Designing a nanobody against a DUF4157 domain-containing protein

The target is a DUF4157 domain-containing protein from Burkholderiaceae.

Target sequence: MKIRIHSIWRVVPVPVIVVRRLPGRVVGISLGPLVLVRHGYHDDWPTLVHELEHCKQFWRGGAVIHLVRYLADPKYRLRTEIEAYRAELAACPPAERKGRLYDSADALAFGYGLGVDARACRRLLRVPG

Starting nanobody, numbered sequentially like the target: QVQLQESGGGLVQAGGSLRLSCAASGTIFSIYTAGWYRQAPGKERELVASITPDGSTNYADSVKGRFTISRDNAKNTVYLQMNSLKPEDTAVYYCAVALSLPFSRLPAPEYWGQGTQVTVSS

Every structure and outcome here is computed, and no affinity has been measured.

1. The binder's CDR3 touches target Val26, Ile29 and Tyr112 through Ser104, and target Phe110 through Pro109. Do leucine in place of Ser104 and threonine in place of Pro109 give the target a stronger partner than the starting design, our baseline? No, a far weaker one is predicted. The mutant has no reliable pose, so crowding by leucine or a loop loosened without proline are only guesses.

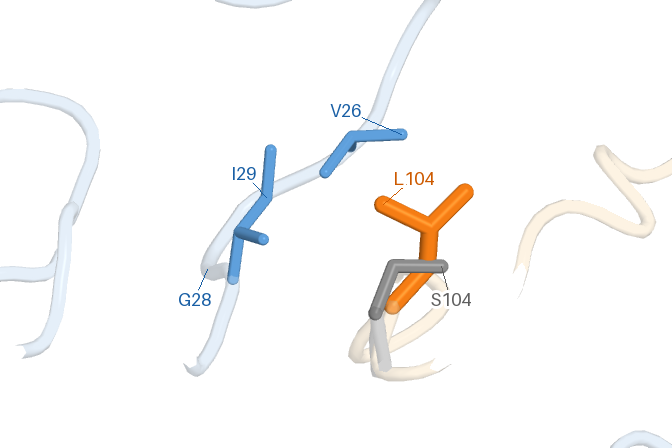
Leucine in place of Ser104 near target Val26 and Ile29, with the old side chain gray, the new orange and the target blue. These views use one predicted model apiece and draw its polar contacts as dashes; only those that persist from model to model count as bonds in the text.

2. Binder Ser56, in CDR2, rests against target Gly113. What's the verdict on glycine in place of Ser56, with alanine in place of Ser104? Favourable: predicted binding improves, and both changes enter the baseline. Gly56 only grazes Gly113, while Ala104 keeps the Val26 contact. A small nonpolar group may suit that greasy spot, though neither change is tested alone.

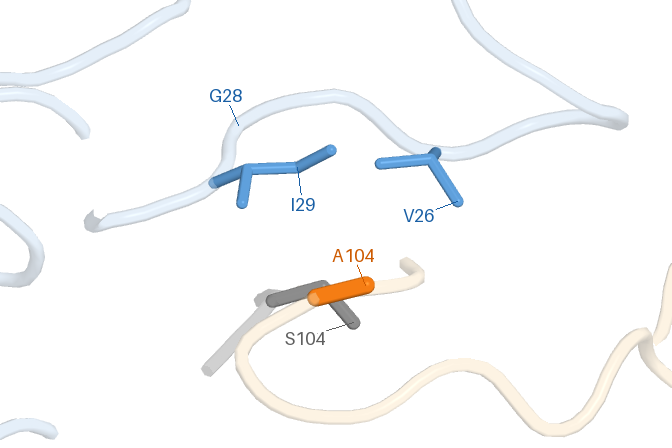
Alanine in place of Ser104, with target Val26, Gly28 and Ile29.

3. Binder Ser50 lies against target Phe110 and hydrogen-bonds to its backbone, while binder Ala96 just brushes it. Would a mutant with tyrosine in place of Ser50 and phenylalanine in place of Ala96 outcompete the baseline? No, it is predicted to lose heavily. No dependable pose emerges, perhaps because the added rings leave Phe110 too little room.

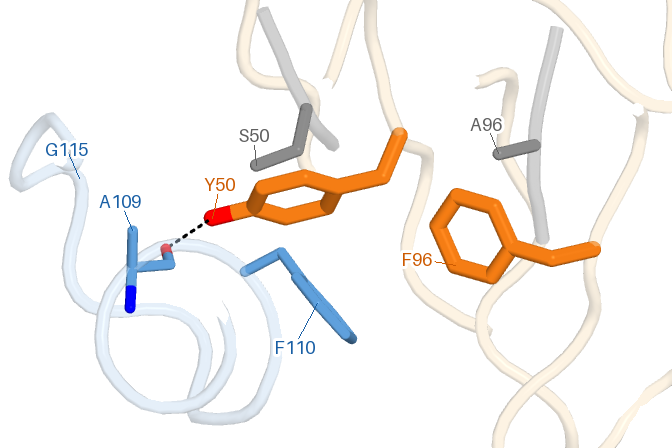
Tyrosine in place of Ser50 and phenylalanine in place of Ala96, with target Ala109, Phe110 and Gly115.

4. Binder Leu99 touches target Pro23. Do phenylalanine in place of Leu99 and threonine in place of Ser50, beside target Phe110, make a stronger partner? No, a weaker one in the model. Phe99 also reaches target Gly24, but Thr50 lacks serine's hydrogen bond, and bonds from binder Tyr37 to target Asp106 and binder Asn58 to target Ala109 disappear. These losses may outweigh the extra packing.

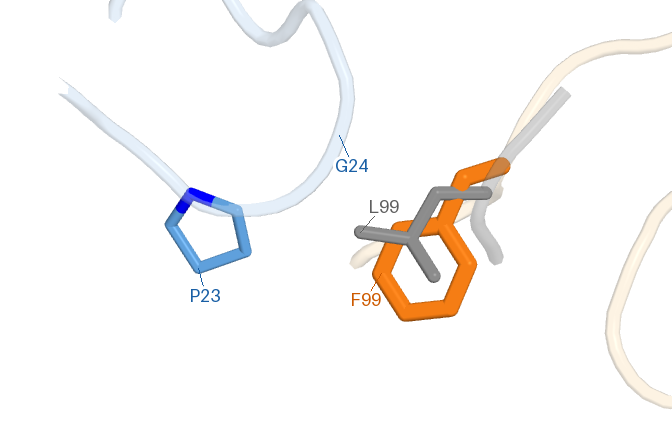
Phenylalanine in place of Leu99, with target Pro23 and Gly24.

5. Binder Phe103 nestles against target helix residues Leu67, Tyr70 and Leu71, and binder Arg105 forms a salt bridge with target Glu88. Their backbones pair with target Ser30 and Gly28, respectively. How do proline in place of Phe103 and glycine in place of Arg105 fare? Unfavourably, with much weaker predicted binding and no trustworthy pose. Proline cannot donate a backbone hydrogen bond and glycine cannot form a salt bridge, so either could undo the grip.

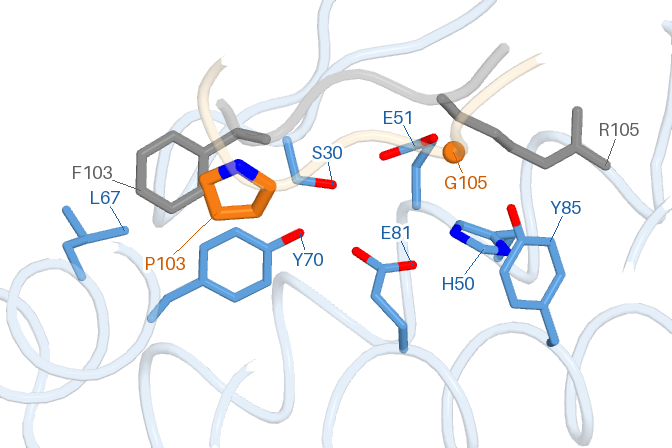
Proline in place of Phe103 and glycine in place of Arg105, with target residues including Ser30, His50 and Tyr70.

6. Would arginine in place of Ser50, at target Phe110, and tyrosine in place of Phe103, at the target's Leu67 helix, beat the baseline? No, the mutant is expected to lose by a wide margin. Both keep their contacts, and Tyr103 adds a hydrogen bond to Leu67's backbone. Yet binder Tyr37 loses its bond to target Asp106, and binder Leu47 and Asn58 release target Ala109, suggesting that bulky arginine disturbs this face.

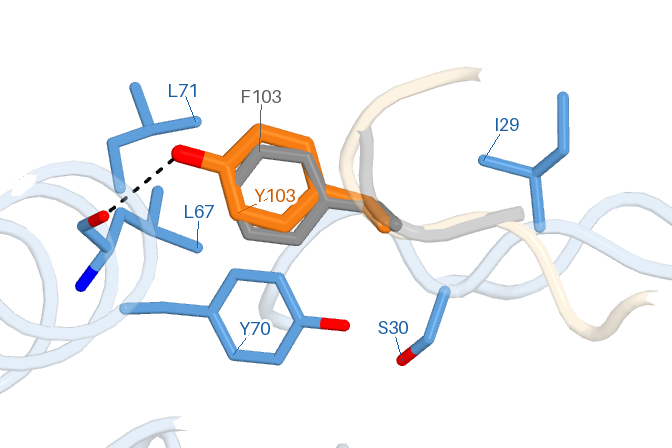
Tyrosine in place of Phe103, with target Ser30, Leu67, Tyr70 and Leu71.

7. Binder Gly35, in CDR1, skims target Phe110. Is the target offered a stronger partner with asparagine in place of Gly35 and histidine in place of the helix-contacting Phe103? No, a much weaker one is predicted, and its placement is uncertain. Asparagine may crowd Phe110, or polar histidine may suit the target's leucines poorly.

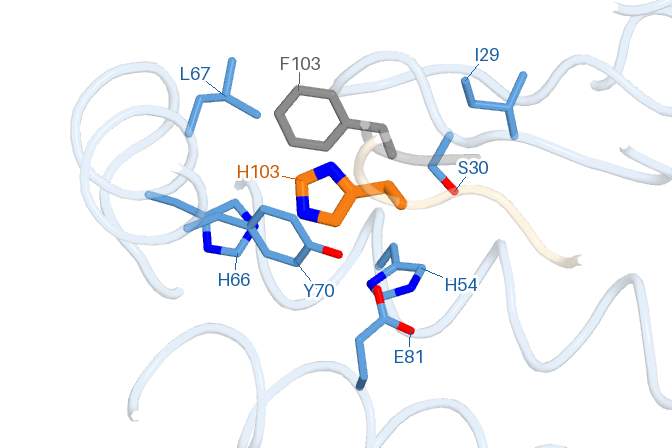
Histidine in place of Phe103, with target residues including Ile29, Leu67 and Tyr70.

8. Binder Ala34 also has only slight contact with target Phe110. What's the verdict on threonine in place of Ala34 and alanine in place of Ser50? Unfavourable, with weaker computed binding. Thr34 stays marginal, Ala50 touches Phe110 without the hydrogen bond, and binder Tyr37 leaves target Asp106. Since smaller and larger replacements have both accompanied losses, position 50 may need serine's size and hydroxyl together.

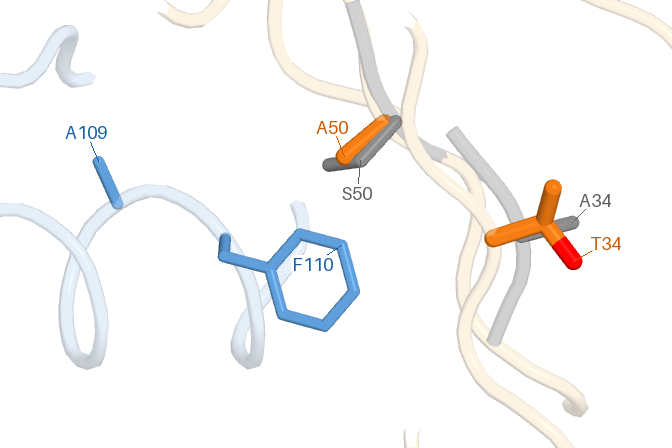
Alanine in place of Ser50 and threonine in place of Ala34, with target Ala109 and Phe110.

9. Binder Leu106 leans on target Val26, and binder Pro107 grazes target Arg25 and Val27. Would methionine in place of Leu106 and glutamate in place of Pro107 outcompete the baseline? Plausibly not; they look evenly matched in the prediction, so the baseline stays. Methionine keeps the Val26 contact and glutamate forms no salt bridge with Arg25, which may explain the tie.

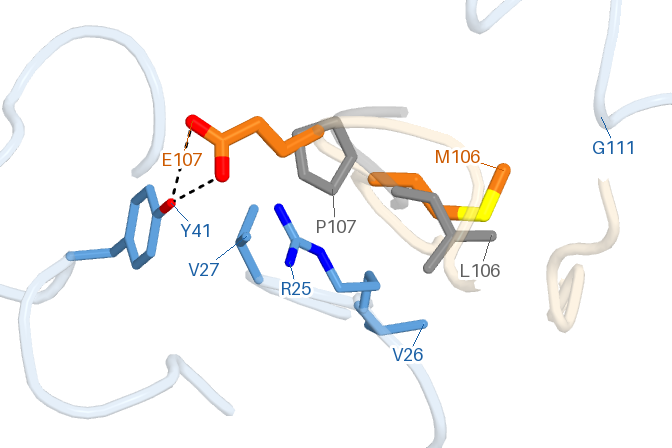
Methionine in place of Leu106 and glutamate in place of Pro107, with target Arg25, Val26 and Val27.

10. Binder Val97 scarcely meets target Phe110, while binder Arg105 pairs with target Glu88. Do phenylalanine in place of Val97 and aspartate in place of Arg105 make a stronger partner? No, the model expects a far weaker one and cannot place it reliably. Aspartate could be repelled by Glu88, although the new ring may also contribute.

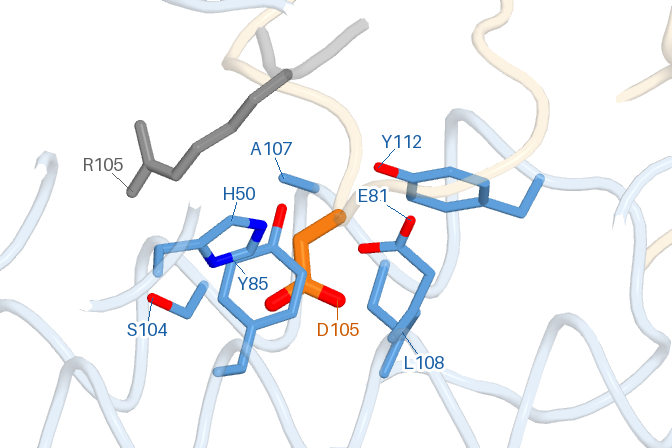
Aspartate in place of Arg105, laid onto the earlier pose, with target residues including His50, Glu81 and Tyr85.

11. Binder Pro102 sits against target Leu71, and binder Pro109 against target Phe110. What should we make of threonine in place of Pro102 and asparagine in place of Pro109? The prediction is strongly unfavourable, with no settled pose. Prolines restrict the backbone, so one or both may hold CDR3 in shape besides supplying nonpolar contact.

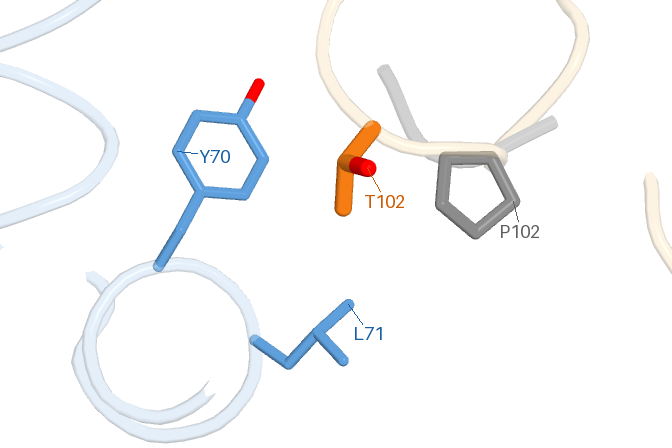
Threonine in place of Pro102, with target Tyr70 and Leu71.

12. Would valine in place of Phe103, on the target's helix, and phenylalanine in place of Leu106, by target Val26, win against the baseline? No, a heavy loss is predicted. Val103 keeps target Tyr70 but loses Leu67, Leu71 and the backbone pairing with Ser30, while Phe106 makes only glancing contacts. Valine is probably too short to fill the ring's space.

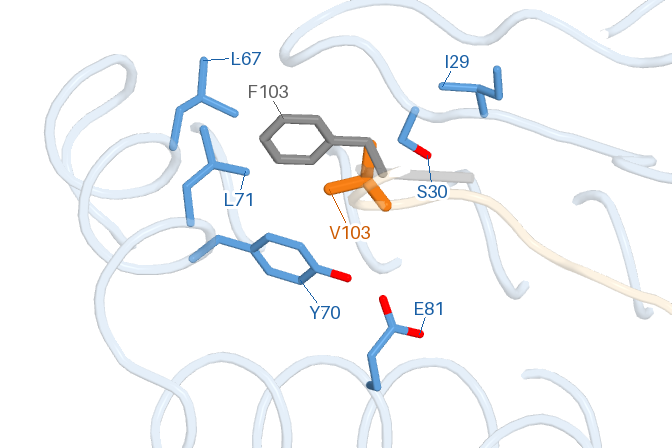
Valine in place of Phe103, with target Ser30, Leu67, Tyr70 and Leu71.

13. Binder Asn58, in CDR2, touches target Gly115 and hydrogen-bonds to the backbones of target Ala109 and Val116. Binder Ser100 has no lasting contact. Do valine in place of Asn58 and threonine in place of Ser100 yield a stronger partner? Yes, a stronger one is predicted, and both join the baseline. Val58 lies along target Gly113, Gly115 and Asp117, and Thr100 meets target Gly111. Close packing on this glycine-rich loop may more than repay the lost hydrogen bonds.

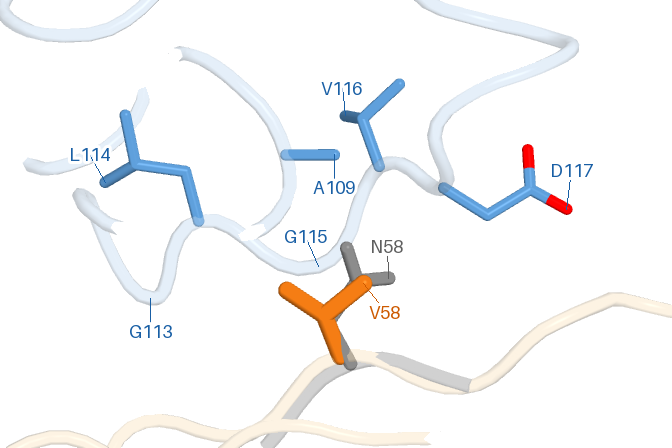
Valine in place of Asn58, with target Ala109 and the loop from Gly113 to Asp117.

14. Binder Leu101 touches target Pro23, and binder Arg105 still pairs with target Glu88. What's the verdict on asparagine in place of Leu101 and glutamate in place of Arg105? Unfavourable, with far weaker modelled binding and no credible pose. Charge reversal is again a likely cause, though a nonpolar side chain is lost too.

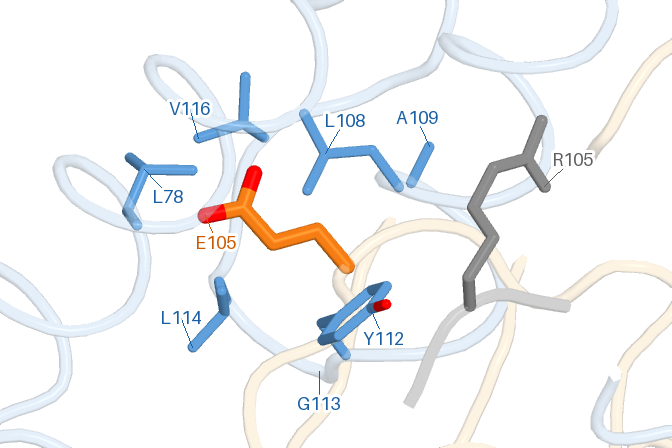
Glutamate in place of Arg105, laid onto the earlier pose, with target residues including Leu78, Leu108 and Tyr112.

15. Binder Ala96 brushes target Phe110, while binder Ala104 touches target Val26 and, in this baseline, bonds through its backbone to target Tyr112. Would aspartate in place of Ala96 and glycine in place of Ala104 outcompete it? No, the mutant is predicted to lose. Asp96 gains a salt bridge to target Arg25, but Gly104 gives up Val26, and binder Tyr37 loses its Asp106 bond and Phe110 contact on the target. The added charge pairing apparently cannot make up for these losses.

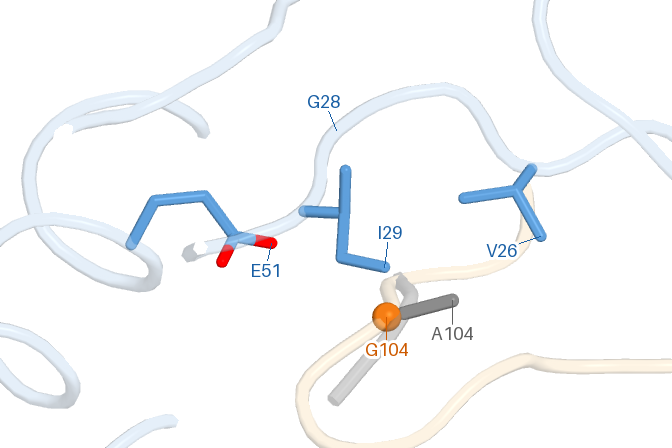
Glycine in place of Ala104, with target Val26, Gly28, Ile29 and Glu51.

16. Binder Leu106 now only grazes target Ala107, and binder Ala108 has no consistent contact. Do serine in place of Leu106 and proline in place of Ala108 give the target a stronger partner? Yes, a far stronger one is predicted, and both are kept. Ser106 tucks against target Ala107 and Tyr112, with a backbone hydrogen bond to the latter, and binder Pro107 gains target Val26. Pro108 merely skims target Arg25. Serine may let the loop settle closer while proline stiffens it, but their shares cannot be separated.

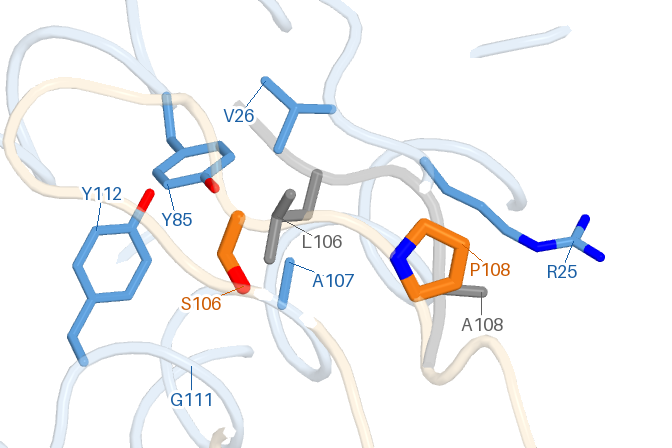
Serine in place of Leu106 and proline in place of Ala108, with target Arg25, Val26, Ala107 and Tyr112.

17. Binder Leu101 still meets target Pro23, and binder Arg105 lies against target His50 and Tyr85 while pairing with Glu88. How do serine in place of Leu101 and phenylalanine in place of Arg105 fare? Unfavourably: predicted binding falls sharply, and the pose is unresolved. Bulk without positive charge may be insufficient at 105, though losing leucine could matter too.

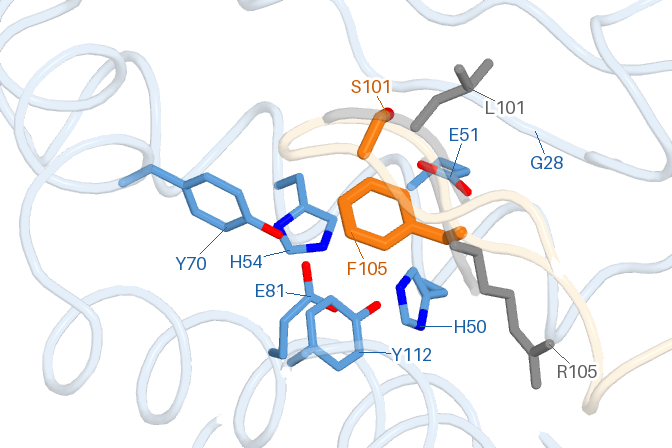
Phenylalanine in place of Arg105 and serine in place of Leu101, with target residues including His50, Glu51 and Tyr70.

The best design is mutant 16, which carries Gly56, Val58, Thr100, Ala104, Ser106 and Pro108. It is predicted to bind far better than the start, with a confidently modelled interface.

Final sequence: QVQLQESGGGLVQAGGSLRLSCAASGTIFSIYTAGWYRQAPGKERELVASITPDGGTVYADSVKGRFTISRDNAKNTVYLQMNSLKPEDTAVYYCAVALTLPFARSPPPEYWGQGTQVTVSS

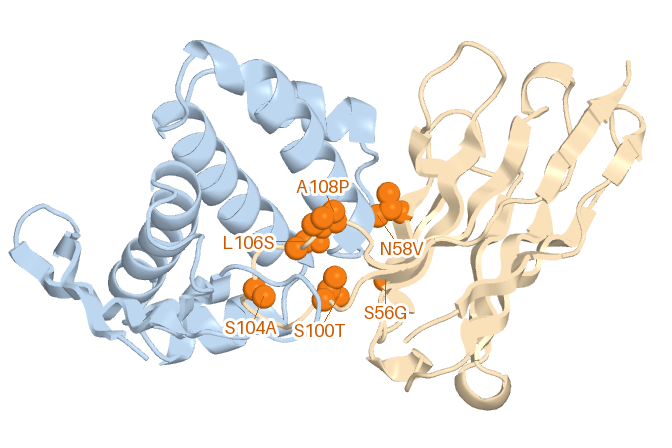
The final complex, with the target pale blue, the binder pale orange and changed side chains as orange spheres.

The predictions favour a binder that grips the target in two regions. Around target Phe110, they favour binder Tyr37 bonded to target Asp106, Leu47 and Pro109 for nonpolar contact, and a small hydrogen-bonding serine at 50. Along the target's Gly28 to Ser30 strand, they favour backbone pairing with CDR3, with binder Phe103 against the Leu67 helix and a long, positive Arg105 reaching target Glu88. Compact residues suit the surroundings: binder Ala104 by target Val26, Ser106 by target Tyr112, and Val58 and Thr100 along the glycine-rich loop, with Pro108 possibly bracing CDR3.

Because changes came in pairs, these preferences are inferences. The predictions argue against adding bulk around target Phe110, replacing binder Phe103 or Arg105, removing the prolines at 102 and 109, and gaining a new contact at the cost of binder Tyr37's bond to target Asp106.